# Shaping a minibinder's interface with a histidine kinase domain

The target is a bacterial signal transduction histidine kinase dimerisation/phosphoacceptor domain-containing protein, possibly just one domain of it.

Target sequence: MQDEITHPVGQVRTLLHQLNNDLSLIMGHLDLALHSAGGNEKLLKRLEASRAATQRMAEHVRESQKAIKREC

Starting minibinder: SASDDKVKAYVLKVIKEINKADDKVDRELNSLIKLLKADEDDDDGHDHHHHHHHHHDEAPLKRRLRNLASEYRARFDEIRDEAEAVLKDLE

Backbone model:
Amino acid sequence: MQDEITHPVGQVRTLLHQLNNDLSLIMGHLDLALHSAGGNEKLLKRLEASRAATQRMAEHVRESQKAIKREC
Amino acid sequence: SASDDKVKAYVLKVIKEINKADDKVDRELNSLIKLLKADEDDDDGHDHHHHHHHHHDEAPLKRRLRNLASEYRARFDEIRDEAEAVLKDLE
């Protein structure tokens, strides 16, 4: 709703939702890169590290979403 | 190789999306922080109004937004560093 978009808590909630979508897209590209790596162990290790960092960020976003929900 | 070319292409997309998300977070959180400062500072539109009037009466939400912006930037840096390392290994 436009009124929720102008409220600071609502705007943070919207941003966290958008960020969750962005992280899902990043994860998708990393998954495709992993499938394309063809058993190259060095490449797989680095791609898995980037994927793990993305997963950690997704968990942080999820924690922030829960915190905002509790403040309602 | 064709396999390496595909990995490079997907990793370039990862970096592009990271940069876009990082920029979006920075813009949106800074905009929200400005909005909260205007509310708290009783902004009258005076051009010398600084929005940082020197004492710690910030709302808890504003502090959370600042911490969030700093934390998300650090996490984007982590992801970006690993993705760029992949590109260096392929060059």
């Amino acid at each position: 709703m436009q009124d929720e978009i102008t409220h600071p808590v609502g705007q943070v909630r919207t941003l966290l939702h958008q960020l969750n979508n962005d992280l899902s897209l990043i994860m998708g590209h990393l998954d495709l890169a992993l499938h394309s790596a063809g058993g190259n162990e060095k490449l797989l290790k680095r791609l898995e590290a980037s994927r793990a960092a993305t997963q950690r960020m997704a968990e942080h976003v999820r924690e922030s979403q829960k915190a905002i929900k509790r403040e309602c | 190789s064709a396999s390496d070319d595909k990995v490079k292409a997907y990793v370039l997309k990862v970096i592009k999306e990271i940069n876009k998300a990082d920029d979006k977070v920075d813009r949106e959180l800074n905009s929200l922080i400005k909005l909260l400062k205007a509310d708290e500072d009783d902004d009258d539109g005076h051009d010398h109004h600084h929005h940082h009037h020197h004492h710690h009466d910030e709302a808890p939400l504003k502090r959370r937004l600042r911490n969030l912006a700093s934390e998300y930037r650090a996490r984007f840096d982590e992801i970006r560093d690993e993705a760029e390392a992949v590109l260096k290994d392929l060059e």

All structures and binding effects described here are computational predictions, not measurements.

## Contacts along binder helices 1 and 3

For the variant with binder mutations E28D and Y72F, predicted affinity falls sharply relative to the starting design, which remains the running best. On helix 3, Y72 lies against target L16, L19, M57, H60 and V61 and hydrogen bonds to target S64. Phenylalanine lacks the hydroxyl and loses both that bond and the H60 contact. D28 still meets target L15, while binder S3 loses its hydrogen bond to the backbone of target S36. Either mutation could contribute to the drop.

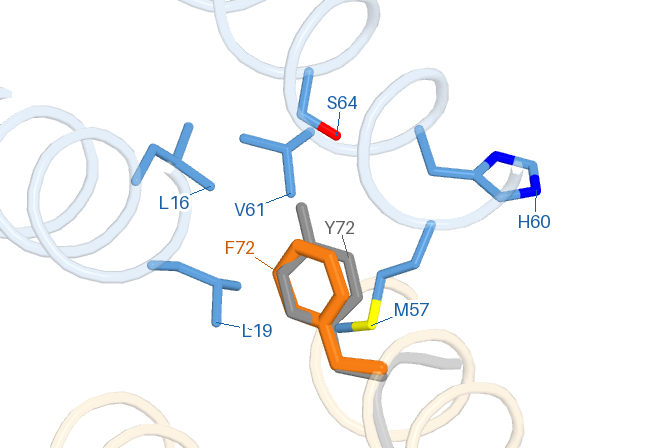
Y72F, with the old side chain in gray, the new one in orange, and target L16, L19, M57, H60, V61 and S64 in blue. The close-ups each come from a single predicted structure, whose polar contacts are dashed; the description keeps to bonds found in a majority of the models.

The affinity of the L36V and A85R variant is estimated to be lower than that of the running best. V36 makes firmer contact with target P8 than leucine does. However, A85 rests against target R46, and arginine here brings like charges together, a plausible source of the loss.

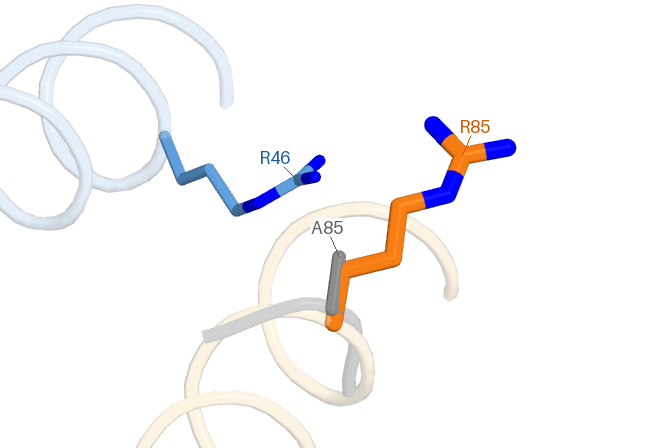
A85R beside target R46.

The predicted outcome of S3Y and Y72V for engagement of the target is a loss. Y3 only grazes target S36, giving up serine's hydrogen bond. Valine at 72 reaches only target M57 and probably leaves much of the tyrosine's hydrophobic site unfilled. New contacts elsewhere, including binder L61 with target I68, do not make up the difference.

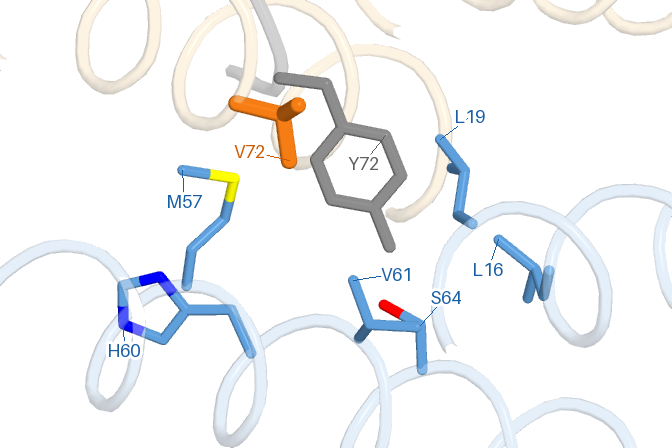
Y72V among target L16, L19, M57, H60, V61 and S64.

Modelled binding under K13A and A85E is strongly impaired. A13 still touches target H29, and E85 gains a salt bridge with target R46, although binder R75 loses contact with target H60. These contacts do not explain so large a drop, but they show that a new charge pair does not guarantee a better variant.

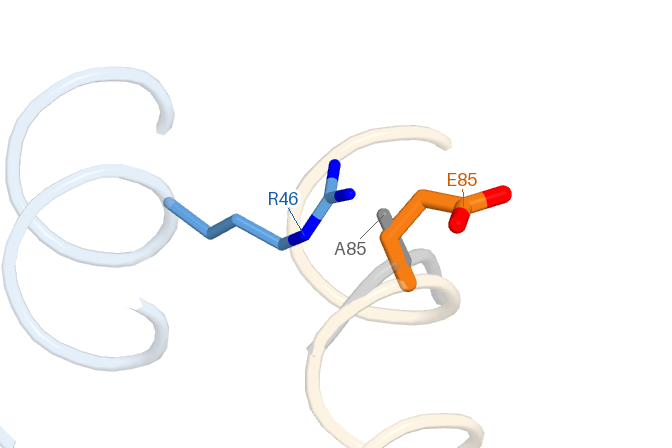
A85E beside target R46.

The predicted change in binding for E17D and E71M is a decrease. E17 lies across target L25 and I26; the shorter aspartate keeps I26, lets go of L25 and hydrogen bonds to target H29. Binder M71 stays against target H60, while neighboring Y72 loses that contact. Reduced coverage of the target's hydrophobic surface may be part of the cost.

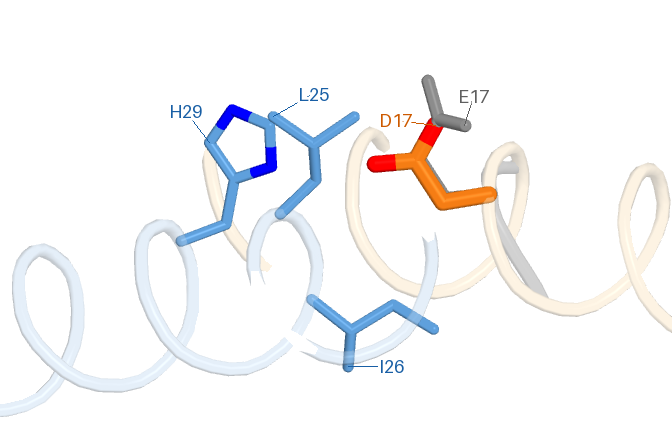
E17D with target L25, I26 and H29.

For the K6Y and R64S variant, computed affinity falls relative to the running best. Position 6 only brushes target S36 with either side chain. Binder R64 forms a salt bridge with target E71, whereas serine makes no lasting contact, so the missing charge pair is the likelier cause.

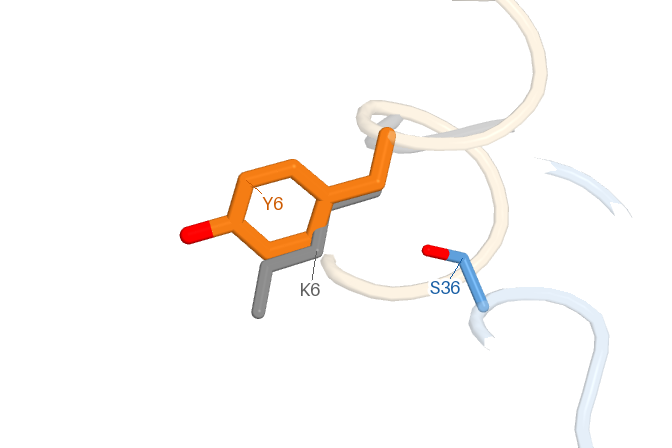
K6Y near target S36.

## Positions facing target L30 and L47

The E78D and V86Q variant's affinity is estimated to be far lower than that of the running best. Before mutation, E78 pairs with target R56, and V86 nestles against target R46 and L47. The variant has no reliably predicted binding arrangement, so its contacts are unknown. Shortening the acid or placing an amide beside a leucine could each be unfavorable.

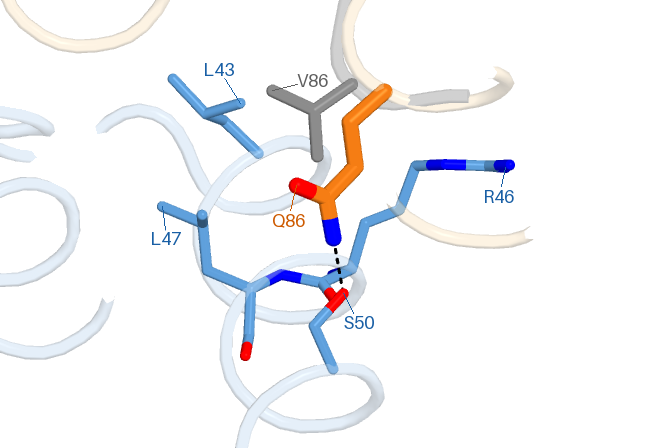
V86Q with target L43, R46, L47 and S50.

The expected outcome of K6H and V14H is a large loss of engagement. Again, the binder cannot be placed on the target with confidence. K6 is peripheral, but V14 sits directly against target H29 and L30, where a bulkier, more polar ring may fit poorly.

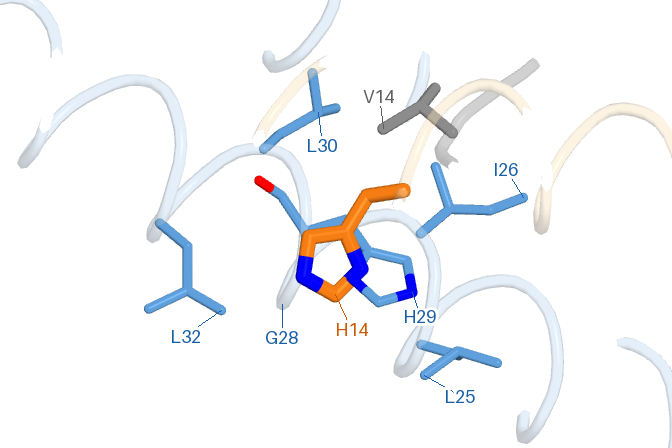
V14H, laid onto the earlier design's pose, with target L25, I26, G28, H29, L30 and L32.

Predicted binding under D4L and V14A is impaired. Position 4 hardly reaches target L43 before or after. Alanine at 14 keeps target L30 but loses H29, and binder S3 loses its hydrogen bond. Together with the histidine variant, this suggests that valine's size suits position 14, though neither variant isolates it.

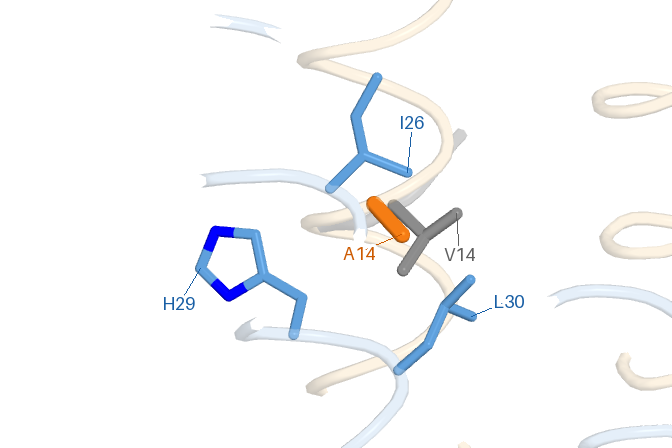
V14A with target I26, H29 and L30.

## Around target S36, H60 and L19

For S3G and E71I, the computed change in binding is a large decrease. Glycine has no hydroxyl to offer the backbone of target S36, and it may also loosen the start of helix 1. I71 touches target H60 just as glutamate does. The lost hydrogen bond alone hardly explains the size of the drop, since other variants lose it at less cost.

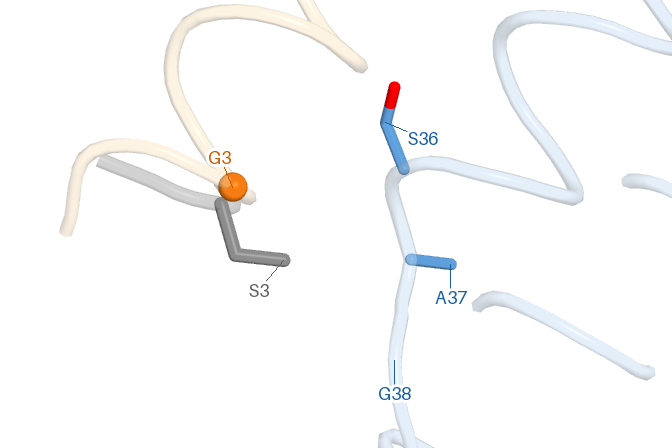
S3G near target S36, A37 and G38.

For the E71Y and F76M variant, predicted affinity falls steeply. Y71 reaches target M57 as well as H60. However, F76 lies against target L19 and M57, whereas methionine only skims target L23 and I26. The binder shifts, and Y72 loses target L16, H60 and V61. The rigid phenylalanine ring may help seat this whole hydrophobic cluster.

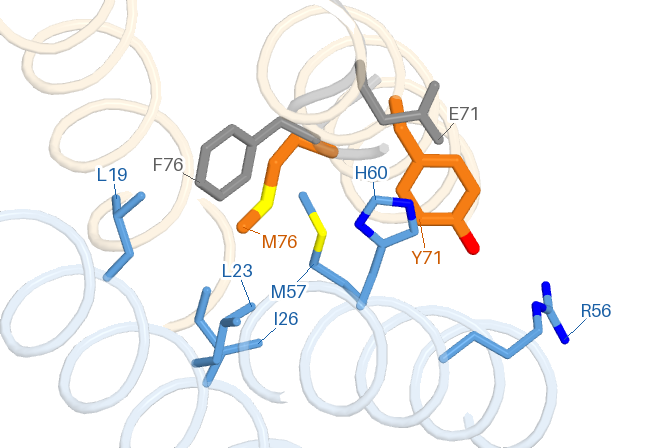
F76M and E71Y with target L19, L23, I26, R56, M57 and H60.

The affinity of the A21V and V25Y variant is estimated to be below that of the running best. Position 21 stays against target D22. Y25 retains valine's contact with target L19, adds L15 and Q18, and hydrogen bonds to D22. Meanwhile, binder K24 loses its contact with target L15 and its salt bridge with D22, so the tyrosine appears to gain partners at a neighbor's expense.

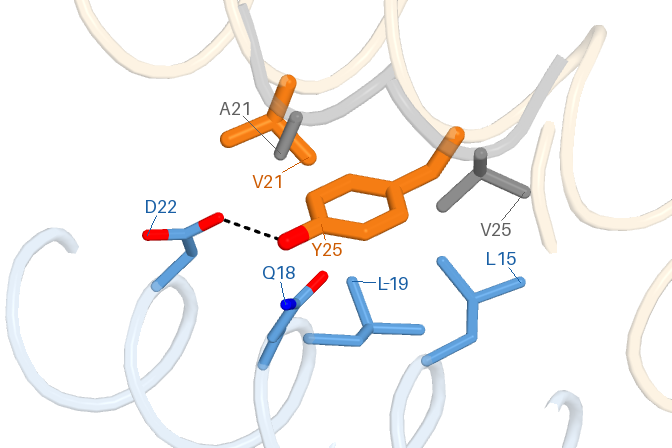
V25Y and A21V with target L15, Q18, L19 and D22.

## Side chains facing target I26 and S50

The predicted outcome of E17L and L36F is a large improvement, and this variant becomes the running best. L17 keeps glutamate's contacts with target L25 and I26 and adds H29. Leucine can cover this largely hydrophobic patch without the cost of stripping water from a charge. F36 makes no stable contact, where leucine only grazed target P8. E17L is therefore the likelier contributor, although the mutations are not tested separately.

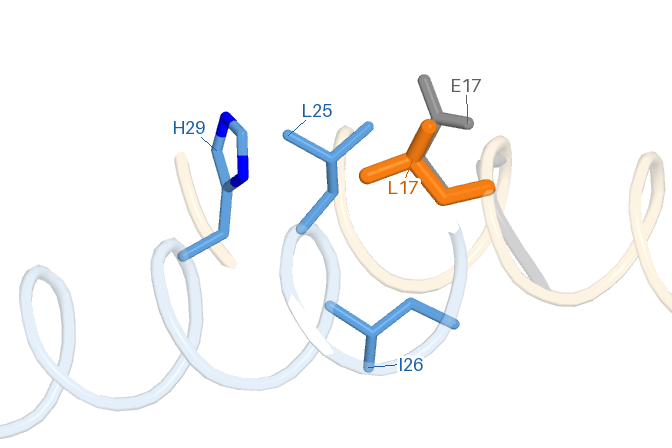
E17L with target L25, I26 and H29.

With K24R and E82L added, modelled binding is improved, and both carry forward into the new running best. R24 preserves the salt bridge with target D22 but loses target L15. L82 covers target A49 and S50, as glutamate does, and these small, uncharged residues may prefer a nonpolar partner. Elsewhere, binder F36 meets target P8, binder L65 meets target V12, and binder R75 hydrogen bonds to target H60 as binder E71 and Y72 leave it. The gain cannot be assigned to a single change.

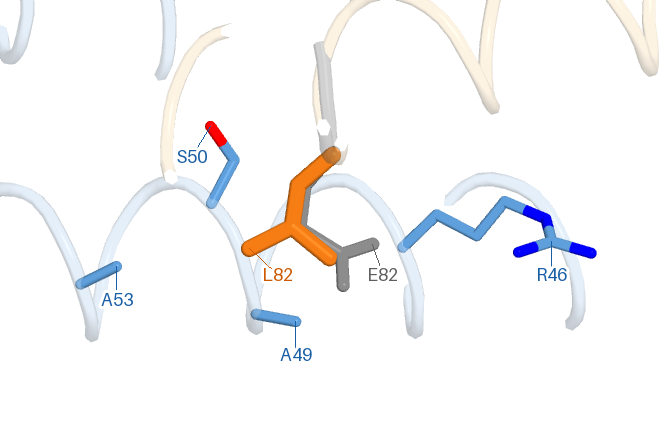
E82L with target R46, A49, S50 and A53.

## The central cluster and the patch around target R46

The predicted change in binding for A21H and F76L is a large decrease from the new running best. H21 adds a hydrogen bond to target D22, which alanine only touches. Leucine at 76 loses phenylalanine's hold on target L19 and M57, and binder L17 and I18 part from target H29 and I26, respectively. An underfilled core, crowding at position 21 or both could be responsible.

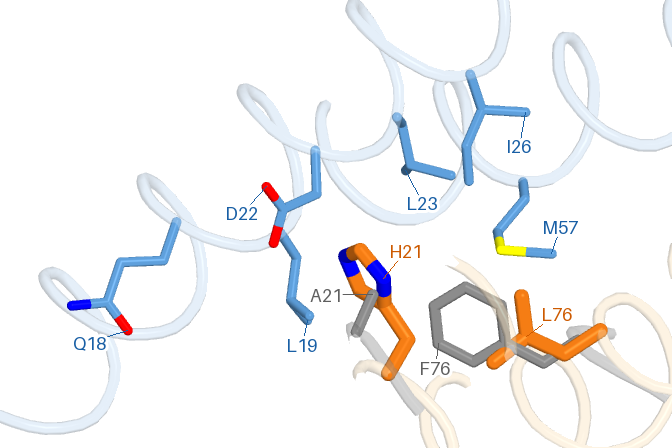
A21H and F76L with target Q18, L19, D22, L23, I26 and M57.

For the V7F and V86F variant, expected affinity falls far below that of the running best. F7 extends beyond target S36 and A37 to A33, L43 and L47, while F86 keeps valine's partners, target R46 and L47. Yet binder S3 loses its hydrogen bond, and binder R75 separates from target H60. Large rings converging on target L47 may disturb the fit elsewhere.

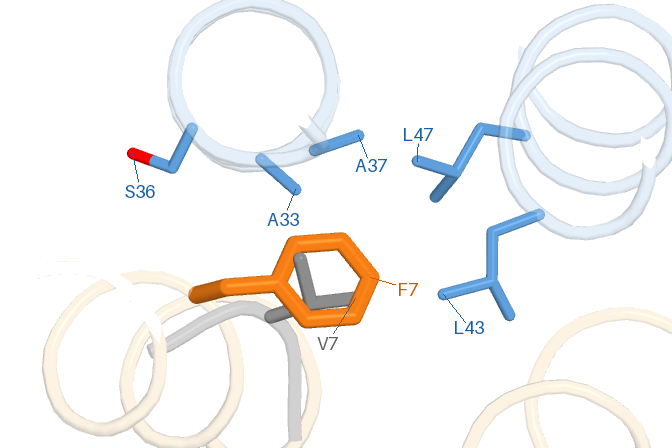
V7F with target A33, S36, A37, L43 and L47.

The E28Q and L82V variant's affinity is estimated to be lower than that of the running best. Both positions keep their partners: target L15 for Q28, and target A49 and S50 for V82. Binder L17 loses target H29, and binder E71 replaces R75 in hydrogen bonding to target H60. The direct contacts leave the loss unexplained, though valine is smaller than leucine and generally less favorable in a helix.

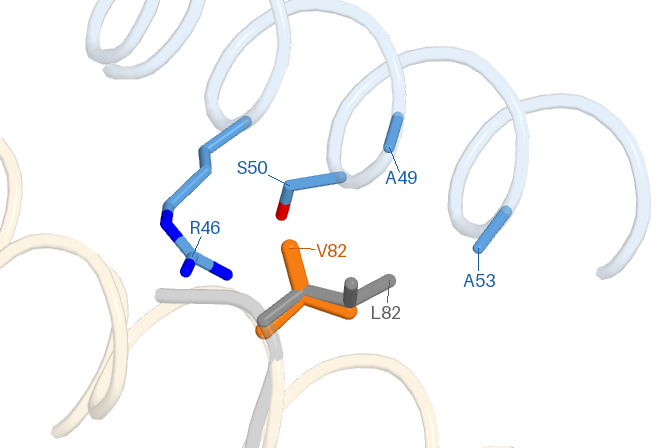
L82V with target R46, A49, S50 and A53.

The computed outcome of F76M and V86E for engagement of the target is a loss. E86 keeps target R46 and L47, reaches L43, and hydrogen bonds to target S50 and the L47 backbone. M76 gives up target L19 and only brushes L23 and M57, while binder Y72 loses target L16 and its bond to S64. As in the earlier F76M variant, a loosened central cluster is a plausible cause.

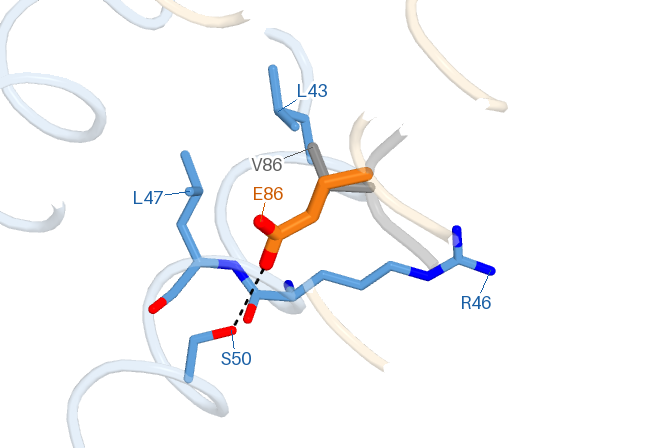
V86E with target L43, R46, L47 and S50.

## The interface as a whole

The best design carries E17L, K24R, L36F and E82L, and is predicted to bind far better than the starting design, with a confidently modelled interface.

Final sequence: SASDDKVKAYVLKVIKLINKADDRVDRELNSLIKLFKADEDDDDGHDHHHHHHHHHDEAPLKRRLRNLASEYRARFDEIRDLAEAVLKDLE

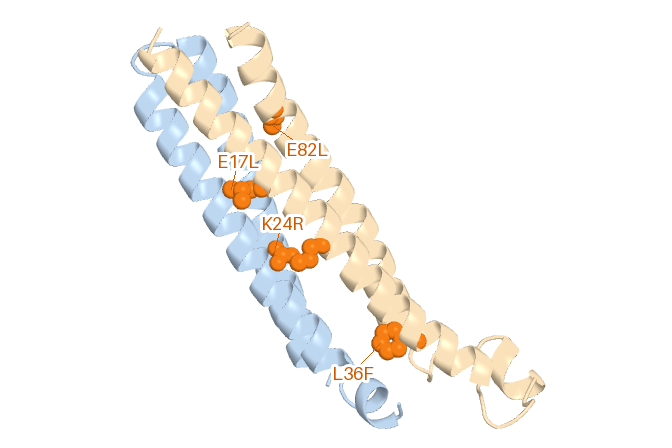
The final complex, with the target in pale blue, the binder in pale orange and the side chains that differ from the start as orange spheres.

Because mutations come in pairs, preferences at single positions are inferences. The predictions favor an aromatic center on helix 3, with Y72 and F76 covering target L19 and M57 and the tyrosine bonding to target S64. They also favor leucine at 17, facing target L25, I26 and H29, and at 82, facing target A49 and S50. Compact nonpolar side chains appear to suit binder positions 7, 14, 21, 25, 85 and 86.

Around this nonpolar surface, the favored design keeps the S3 hydrogen bond and complementary charges: binder R24, R64, E78 and D89 pair with target D22, E71, R56 and R46, respectively. The predictions argue against replacing the central aromatics, placing a positive charge beside target R46, or putting large rings at the compact positions, even when they add contacts.